Side-chain replacements in a minibinder for a MarR family regulator

The target is a MarR family transcriptional regulator from Chryseolinea.

Target sequence: MKIHKEFLETMLHRRSIPATPLRLRVLQCIFEYTEYFTAEQVARNLGRTEKVDSAHVSNILTQFNRSGLITRVEDEEVNMRRPGRKIKKYIWLHQYLRRISQRTSYVPIN

Starting binder sequence: EEAREDIRELIEAFRSMRRSIKKAIASASSASAEELARAVIDFLSDMIGDLKDFLRDVKDEELAEEIEELMREMRAFMEYAERVLRRQQ

Here is the predicted structure of the unmutated complex.
């Protein structure tokens, strides 16, 4: 689903976040996820068309989380490279609502 | 013109989500229905705020009307979610 750029800018502006090109691309990208996502997944997706720094994306997602735009999910999954550390996963509220409704419904939503 | 198409896609996405959530609430336990209703209210409250701010800069009268209708539908769905919460008391 494509979200209008000026609406994305409004969403960031309301939360005192600069509407830089990368932040707009990240925000547009997360609307496409139907499940949890990580900074690595977002950076990989964006990297299909342009080189994107995963660490920069991680900082952006942290900023979105602090503002309430997305929610960090506590994950019991073990980090294979650093045992004992949890992988940071996020979900934005729209996808959270879809996921909850799918769990309580007998018919999946595509 | 592009904005109109983008907003109409948002409207369709909202209506699809509303249908799914109503079905889920109807089939859910009281606890799950409450959780879902609270999440709906939080989400739509944020979205209405975003749409309201976006509306300030919209000069296209048709687009403005569509946005206002979407906001009305979202408010009505919030009222539905509030009724769900009241039934659990």
């Amino acid at each position: 689903m494509k979200i209008h750029k000026e609406f994305l800018e409004t969403m960031l502006h309301r939360r005192s976040i600069p509407a830089t090109p990368l932040r707009l691309r990240v925000l547009q990208c997360i609307f496409e996820y139907t499940e949890y996502f990580t900074a690595e997944q977002v950076a990989r997706n964006l990297g299909r068309t342009e080189k994107v720094d995963s660490a920069h994306v991680s900082n952006i997602l942290t900023q979105f989380n602090r503002s309430g735009l997305i929610t960090r999910v506590e994950d019991e999954e073990v980090n294979m490279r650093r045992p004992g550390r949890k992988i940071k996963k996020y979900i934005w509220l729209h996808q959270y609502l879809r996921r909850i409704s799918q769990r309580t419904s007998y018919v999946p939503i595509n | 013109e592009e904005a109109r198409e983008d907003i109409r896609e948002l409207i369709e996405a909202f209506r699809s989500m509303r249908r799914s959530i109503k079905k889920a609430i109807a089939s859910a336990s009281s606890a799950s229905a409450e959780e879902l209703a609270r999440a709906v209210i939080d989400f739509l409250s944020d979205m209405i705020g975003d749409l309201k701010d976006f509306l300030r800069d919209v000069k296209d009268e048709e687009l403005a009307e569509e946005i206002e209708e979407l906001m009305r539908e979202m408010r009505a769905f919030m009222e539905y979610a509030e009724r769900v919460l009241r039934r659990q008391q």

All structures and outcomes here are computed from models of the binding interface, not measured.

Trial 1 makes the replacements I21M and E35A. Binder Ile21, on helix 1, rests against target Leu97, while Glu35, on helix 2, only grazes target Ile100. Predicted affinity falls, and the starting design remains the running best. The variant cannot be placed reliably on the target, so no contacts explain the loss.

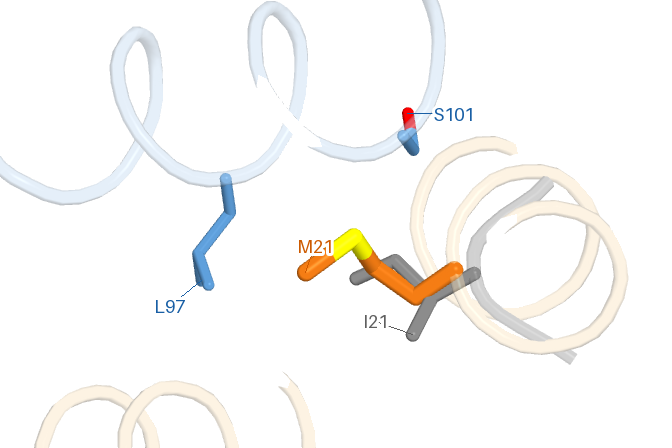
I21M overlaid on the earlier pose near target Leu97 and Ser101, with the old side chain gray, the new one orange and target residues blue. In every panel, a dashed line is a polar contact in that particular model; the description keeps to bonds found in a majority of the models.

Trial 2 combines S20E and A39L. Binder Ser20 skims target Ser101, and Ala39, on helix 2, sits against target Tyr96. The calculation favors the pair, and both are kept. Glu20 forms a salt bridge with target Arg98, while Leu39 reaches target Leu97 as well as Tyr96. Either the charge pairing or the larger nonpolar surface could account for the gain.

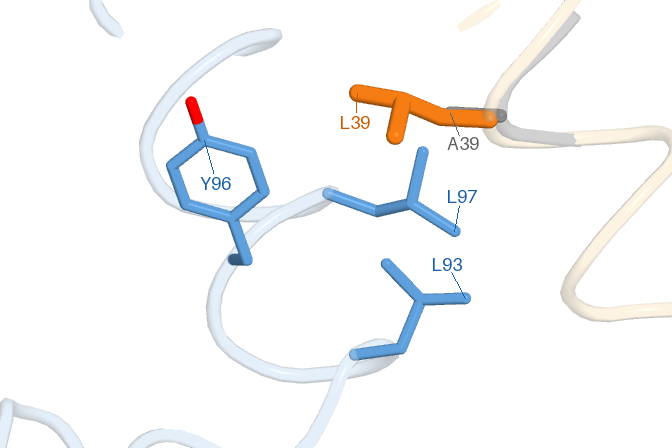
A39L beside target Leu93, Tyr96 and Leu97.

Trial 3 makes M17L on helix 1, where the methionine lies against target His94. Predicted affinity rises, and Leu17 joins the running best. It retains that contact and adds target Leu97 and Arg98. The branched, less flexible leucine probably fits this face of the target helix more snugly.

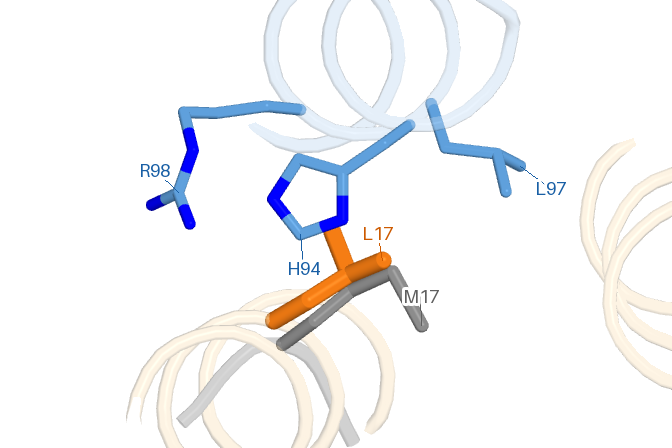
M17L beside target His94, Leu97 and Arg98.

Trial 4 pairs I21V with F54Y. Binder Ile21 touches target Leu97, and Phe54, on helix 2, lies among target His4, Glu6, Phe7 and Thr10. The variant is favored by the calculation and becomes the running best. Val21 still meets Leu97, while Tyr54 gives up Thr10 and makes a hydrogen bond to His4. An aromatic ring with a polar tip plausibly suits this mixed patch, although the valine may contribute too.

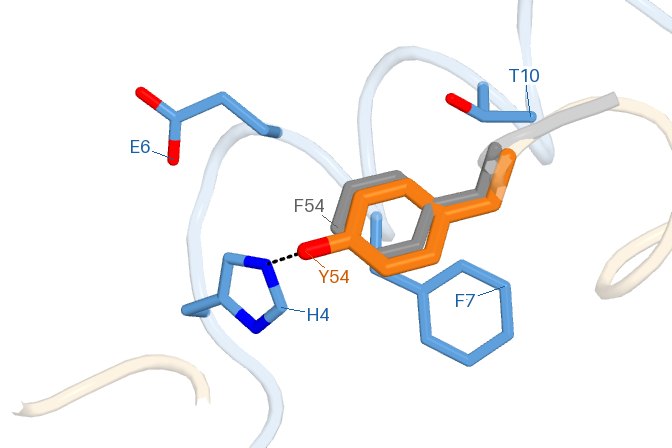
F54Y among target His4, Glu6, Phe7 and Thr10.

Trial 5 introduces A13D and D46Q. Binder Ala13, on helix 1, brushes target Met1 and His94. Asp46, on helix 2, forms salt bridges with target Arg14 and Arg15 and a backbone hydrogen bond with Arg14. Predicted affinity is essentially unchanged, and neither replacement is kept. Asp13 settles against Met1 and His94, while Gln46 trades the salt bridges for hydrogen bonds to target Arg15 and the Gly68 backbone. Gains and losses may cancel.

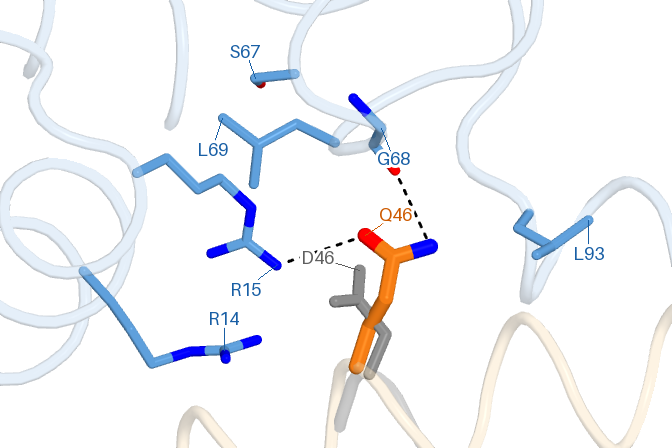
D46Q near target Arg14, Arg15 and Gly68.

Trial 6 combines E9Y and A13D on helix 1. Binder Glu9 leans on target Met1, and Ala13 lightly touches target Met1 and His94. The calculation disfavors the pair, so the running best stands. Asp13 gains a hydrogen bond to His94 and a salt bridge to target Arg98, but Tyr9 finds no consistent partner. The tyrosine seems the likelier liability, though this trial cannot separate them.

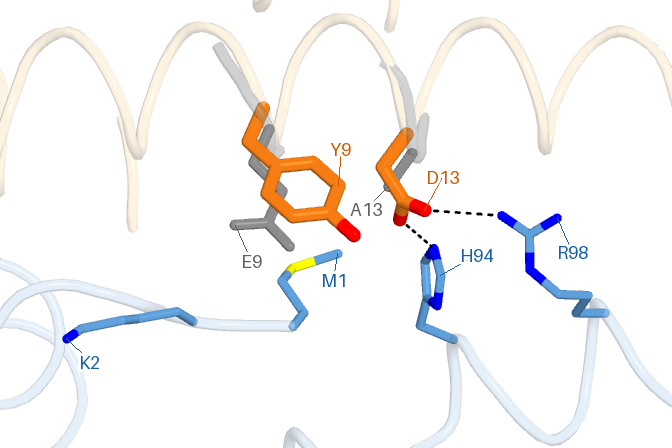
A13D and E9Y near target Met1, Lys2, His94 and Arg98.

Trial 7 makes S27V and D50E. Binder Ser27, on helix 1, just reaches target Thr104 and Ser105. Asp50, on helix 2, sits against target Phe7 and Met11 and pairs with target Arg14 and Arg15. Predicted affinity falls sharply, and both are discarded. No dependable binding arrangement emerges. Glutamate preserves the charge, but its extra methylene may not fit this closely surrounded site; the valine could also be responsible.

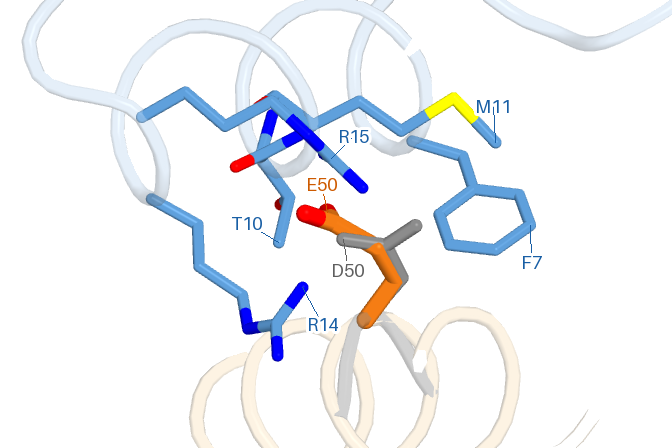
D50E overlaid on the earlier pose among target Phe7, Met11, Arg14 and Arg15.

Trial 8 tests E9Y alone, replacing the glutamate that rests on target Met1. It is strongly disfavored by the calculation and dropped. Tyr9 still touches Met1, but binder Leu10 loses that residue, binder Ala24 loses target Thr104, and binder Asp46 loses its salt bridge to target Arg15. In this background, the bulky ring may shift how the binder sits.

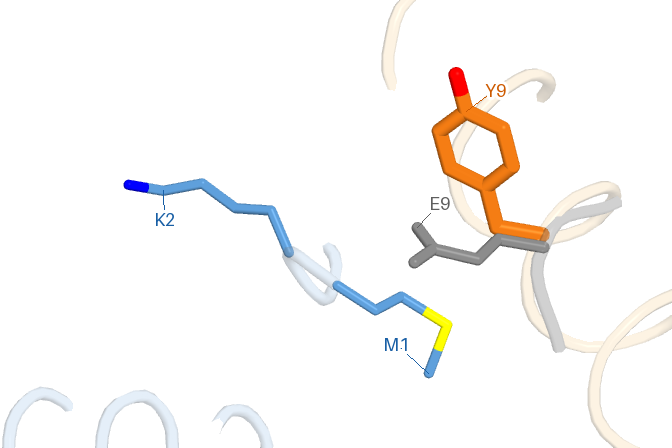
E9Y beside target Met1 and Lys2.

Trial 9 brings together E2W, L17V and D42S. Binder Glu2 has no stable contact, Leu17 lies against target His94, Leu97 and Arg98, and binder Asp42 grazes target Leu93. Predicted affinity falls steeply, leaving the running best unchanged. Trp2 picks up target Ile3, His4 and Phe7, but Val17 retains only His94, and Ser42 makes no lasting contact. Valine is probably too short here, and the tryptophan may disturb binder Ala3 and Asp6, which both lose contacts.

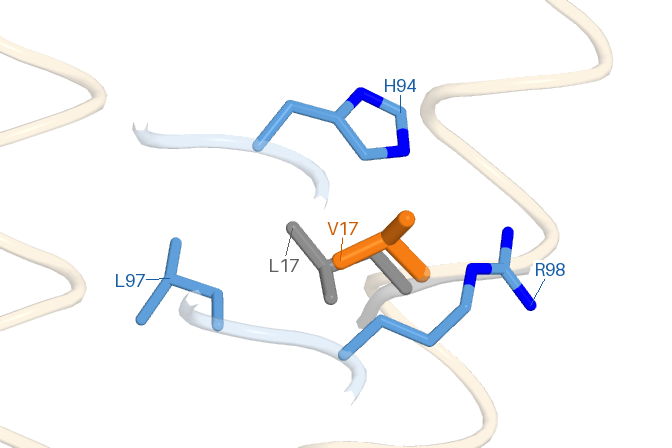
L17V beside target His94, Leu97 and Arg98.

Trial 10 pairs A3V with L51E. Binder Ala3, on helix 1, touches target His4, and Leu51, on helix 2, touches target Phe7. The calculation strongly disfavors the variant, which is set aside. Both new residues keep those partners, though some packing elsewhere is lost. A likely cost is stripping water from a carboxylate to place it against a nonpolar ring, but the valine's part is unresolved.

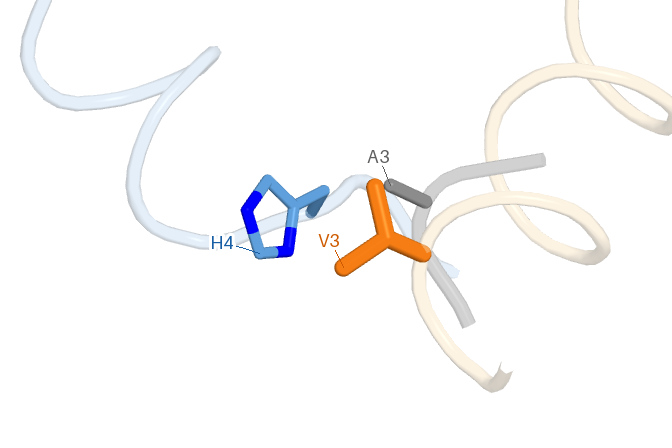
A3V beside target His4.

Trial 11 makes E9D and D50E. Binder Glu9 contacts target Met1, while Asp50 engages target Phe7, Met11, Arg14 and Arg15. Predicted affinity falls by a wide margin, and neither is retained. The model cannot settle on a placement for the binder. With both charges conserved, side-chain length seems to matter, and suspicion grows around D50E, which this trial shares with trial 7.

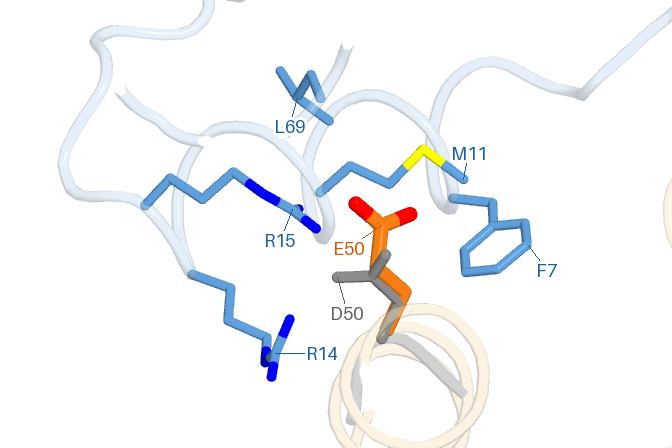
D50E superimposed on the earlier pose near target Phe7, Met11, Arg14 and Arg15.

Trial 12 tests S32K on helix 2, where the serine makes glancing contact with target Thr104. Predicted affinity holds about level, and the running best keeps its serine. Lys32 only brushes target Ile100, suggesting that this position is too peripheral to matter much.

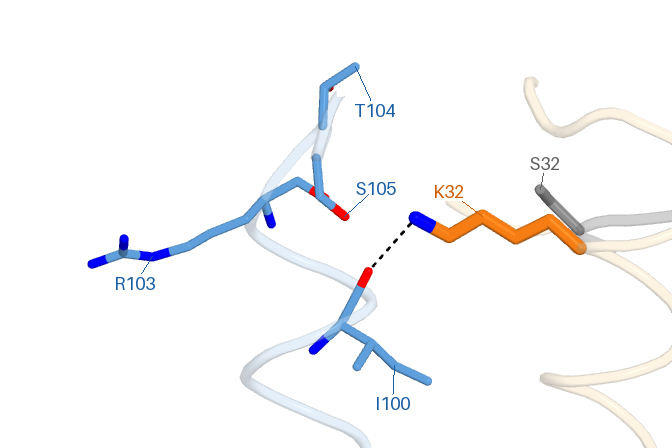
S32K near target Ile100, Arg103 and Thr104.

Trial 13 combines D6M, E9Y and L36I. Binder Asp6, on helix 1, lies along target Lys2, Ile3 and His4, hydrogen bonding to the His4 backbone. Binder Glu9 touches target Met1, and Leu36, on helix 2, meets target Ile100 and Thr104. Predicted affinity rises, and all three are carried forward. Met6 lacks the hydrogen bond but reaches target Phe7, as does binder Leu10. Tyr9 stays on Met1 and Ile36 on Thr104. Since E9Y alone is strongly disfavored, its companions apparently offset or remove its cost, perhaps through the new nonpolar packing around Phe7.

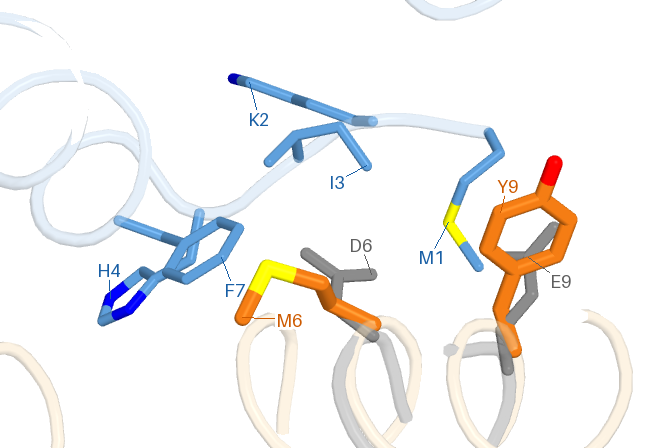
D6M and E9Y near target Met1, Ile3, His4 and Phe7.

Trial 14 makes F43Y, D50E and Y54R, all on helix 2. Binder Phe43 rests on target Leu93 and His94, and Asp50 bridges target Arg14 and Arg15 beside Phe7 and Met11. Binder Tyr54 lies against target His4, Glu6 and Phe7, with a hydrogen bond to His4. The set is heavily disfavored by the calculation and discarded. As with every variant carrying D50E, no trustworthy complex results, although altering two aromatic contacts could be costly in itself.

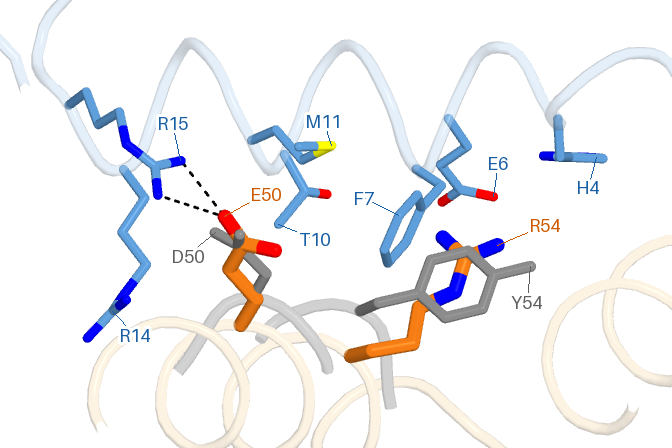
D50E and Y54R near target His4, Phe7, Arg14 and Arg15.

Trial 15 pairs M6L with A13D. Binder Met6 contacts target Ile3, His4 and Phe7, while binder Ala13 now has no consistent partner. The calculation favors the pair, which enters the running best. Leu6 exchanges His4 for target Phe31, and Asp13 makes a salt bridge and a backbone hydrogen bond with target Arg98. Binder Tyr9 also gains target Phe31 and Glu32. Broader packing and charge pairing may both help, though A13D brings no net gain in its earlier combinations.

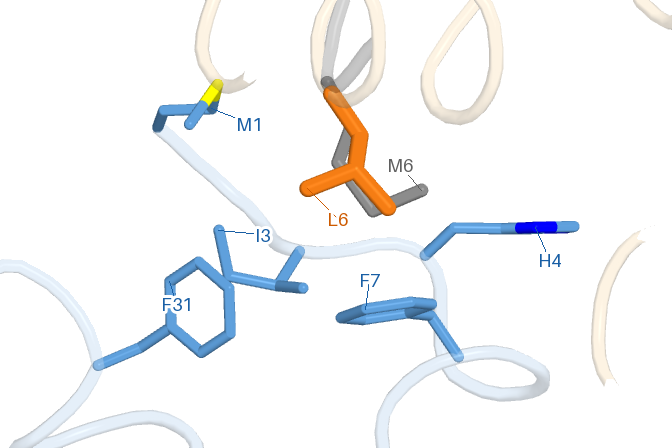
M6L among target Ile3, His4, Phe7 and Phe31.

Trial 16 tests L51K, replacing the helix 2 leucine that lies against target Phe7. Predicted affinity falls sharply, and the leucine stays. Lys51 scarcely reaches the ring, and binder Asp50 loses its packing against target Arg14. Together with the glutamate in trial 10, this suggests that the site needs a nonpolar side chain and tolerates neither charge.

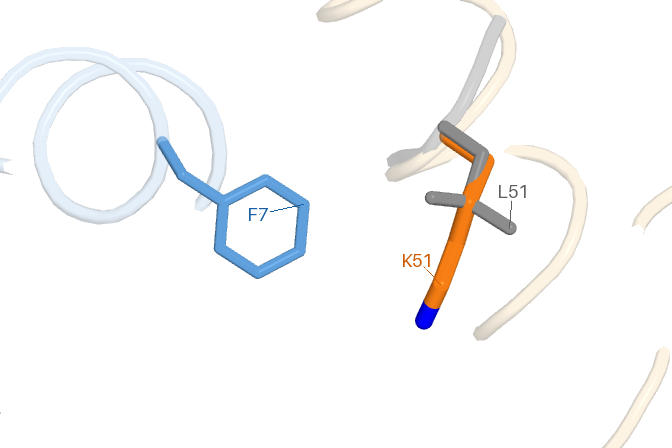
L51K beside target Phe7.

The overall best is the design from trial 15, with predicted affinity far above the start. Relative to the starting sequence, it carries D6L, E9Y, A13D, M17L, S20E, I21V, L36I, A39L and F54Y.

Final binder sequence: EEARELIRYLIEDFRSLRREVKKAIASASSASAEEIARLVIDFLSDMIGDLKDYLRDVKDEELAEEIEELMREMRAFMEYAERVLRRQQ

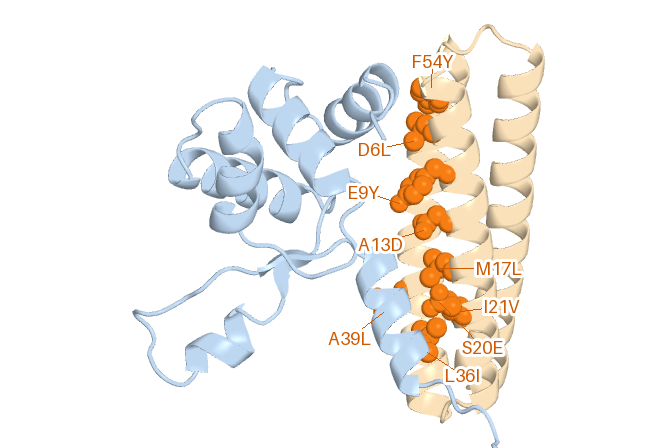
The whole final complex, with the target pale blue, the binder pale orange and side chains that differ from the start shown as orange spheres.

The predictions favor a binder that covers two nonpolar patches and meets the nearby arginines with acids. Around target Phe7, that means leucines at binder positions 6, 10 and 51, with Tyr54 adding a hydrogen bond to target His4. Around target Leu97, it means aliphatic side chains at binder positions 17, 21, 36, 39 and 40, flanked by Phe43 against target Leu93 and His94. Binder Asp46, Asp50 and Asp53 serve the target's Arg14 and Arg15 pair, while binder Asp13 and Glu20 engage target Arg98. The leucines at 17 and 51 have the most direct support, since single replacements test them.

The predictions argue against a charge at binder position 51 and, less certainly because other replacements accompany them, against shortening Leu17 or lengthening Asp50. They favor tyrosine at position 9 only in designs that also carry a nonpolar residue at 6 and isoleucine at 36, so it is best avoided as a lone replacement.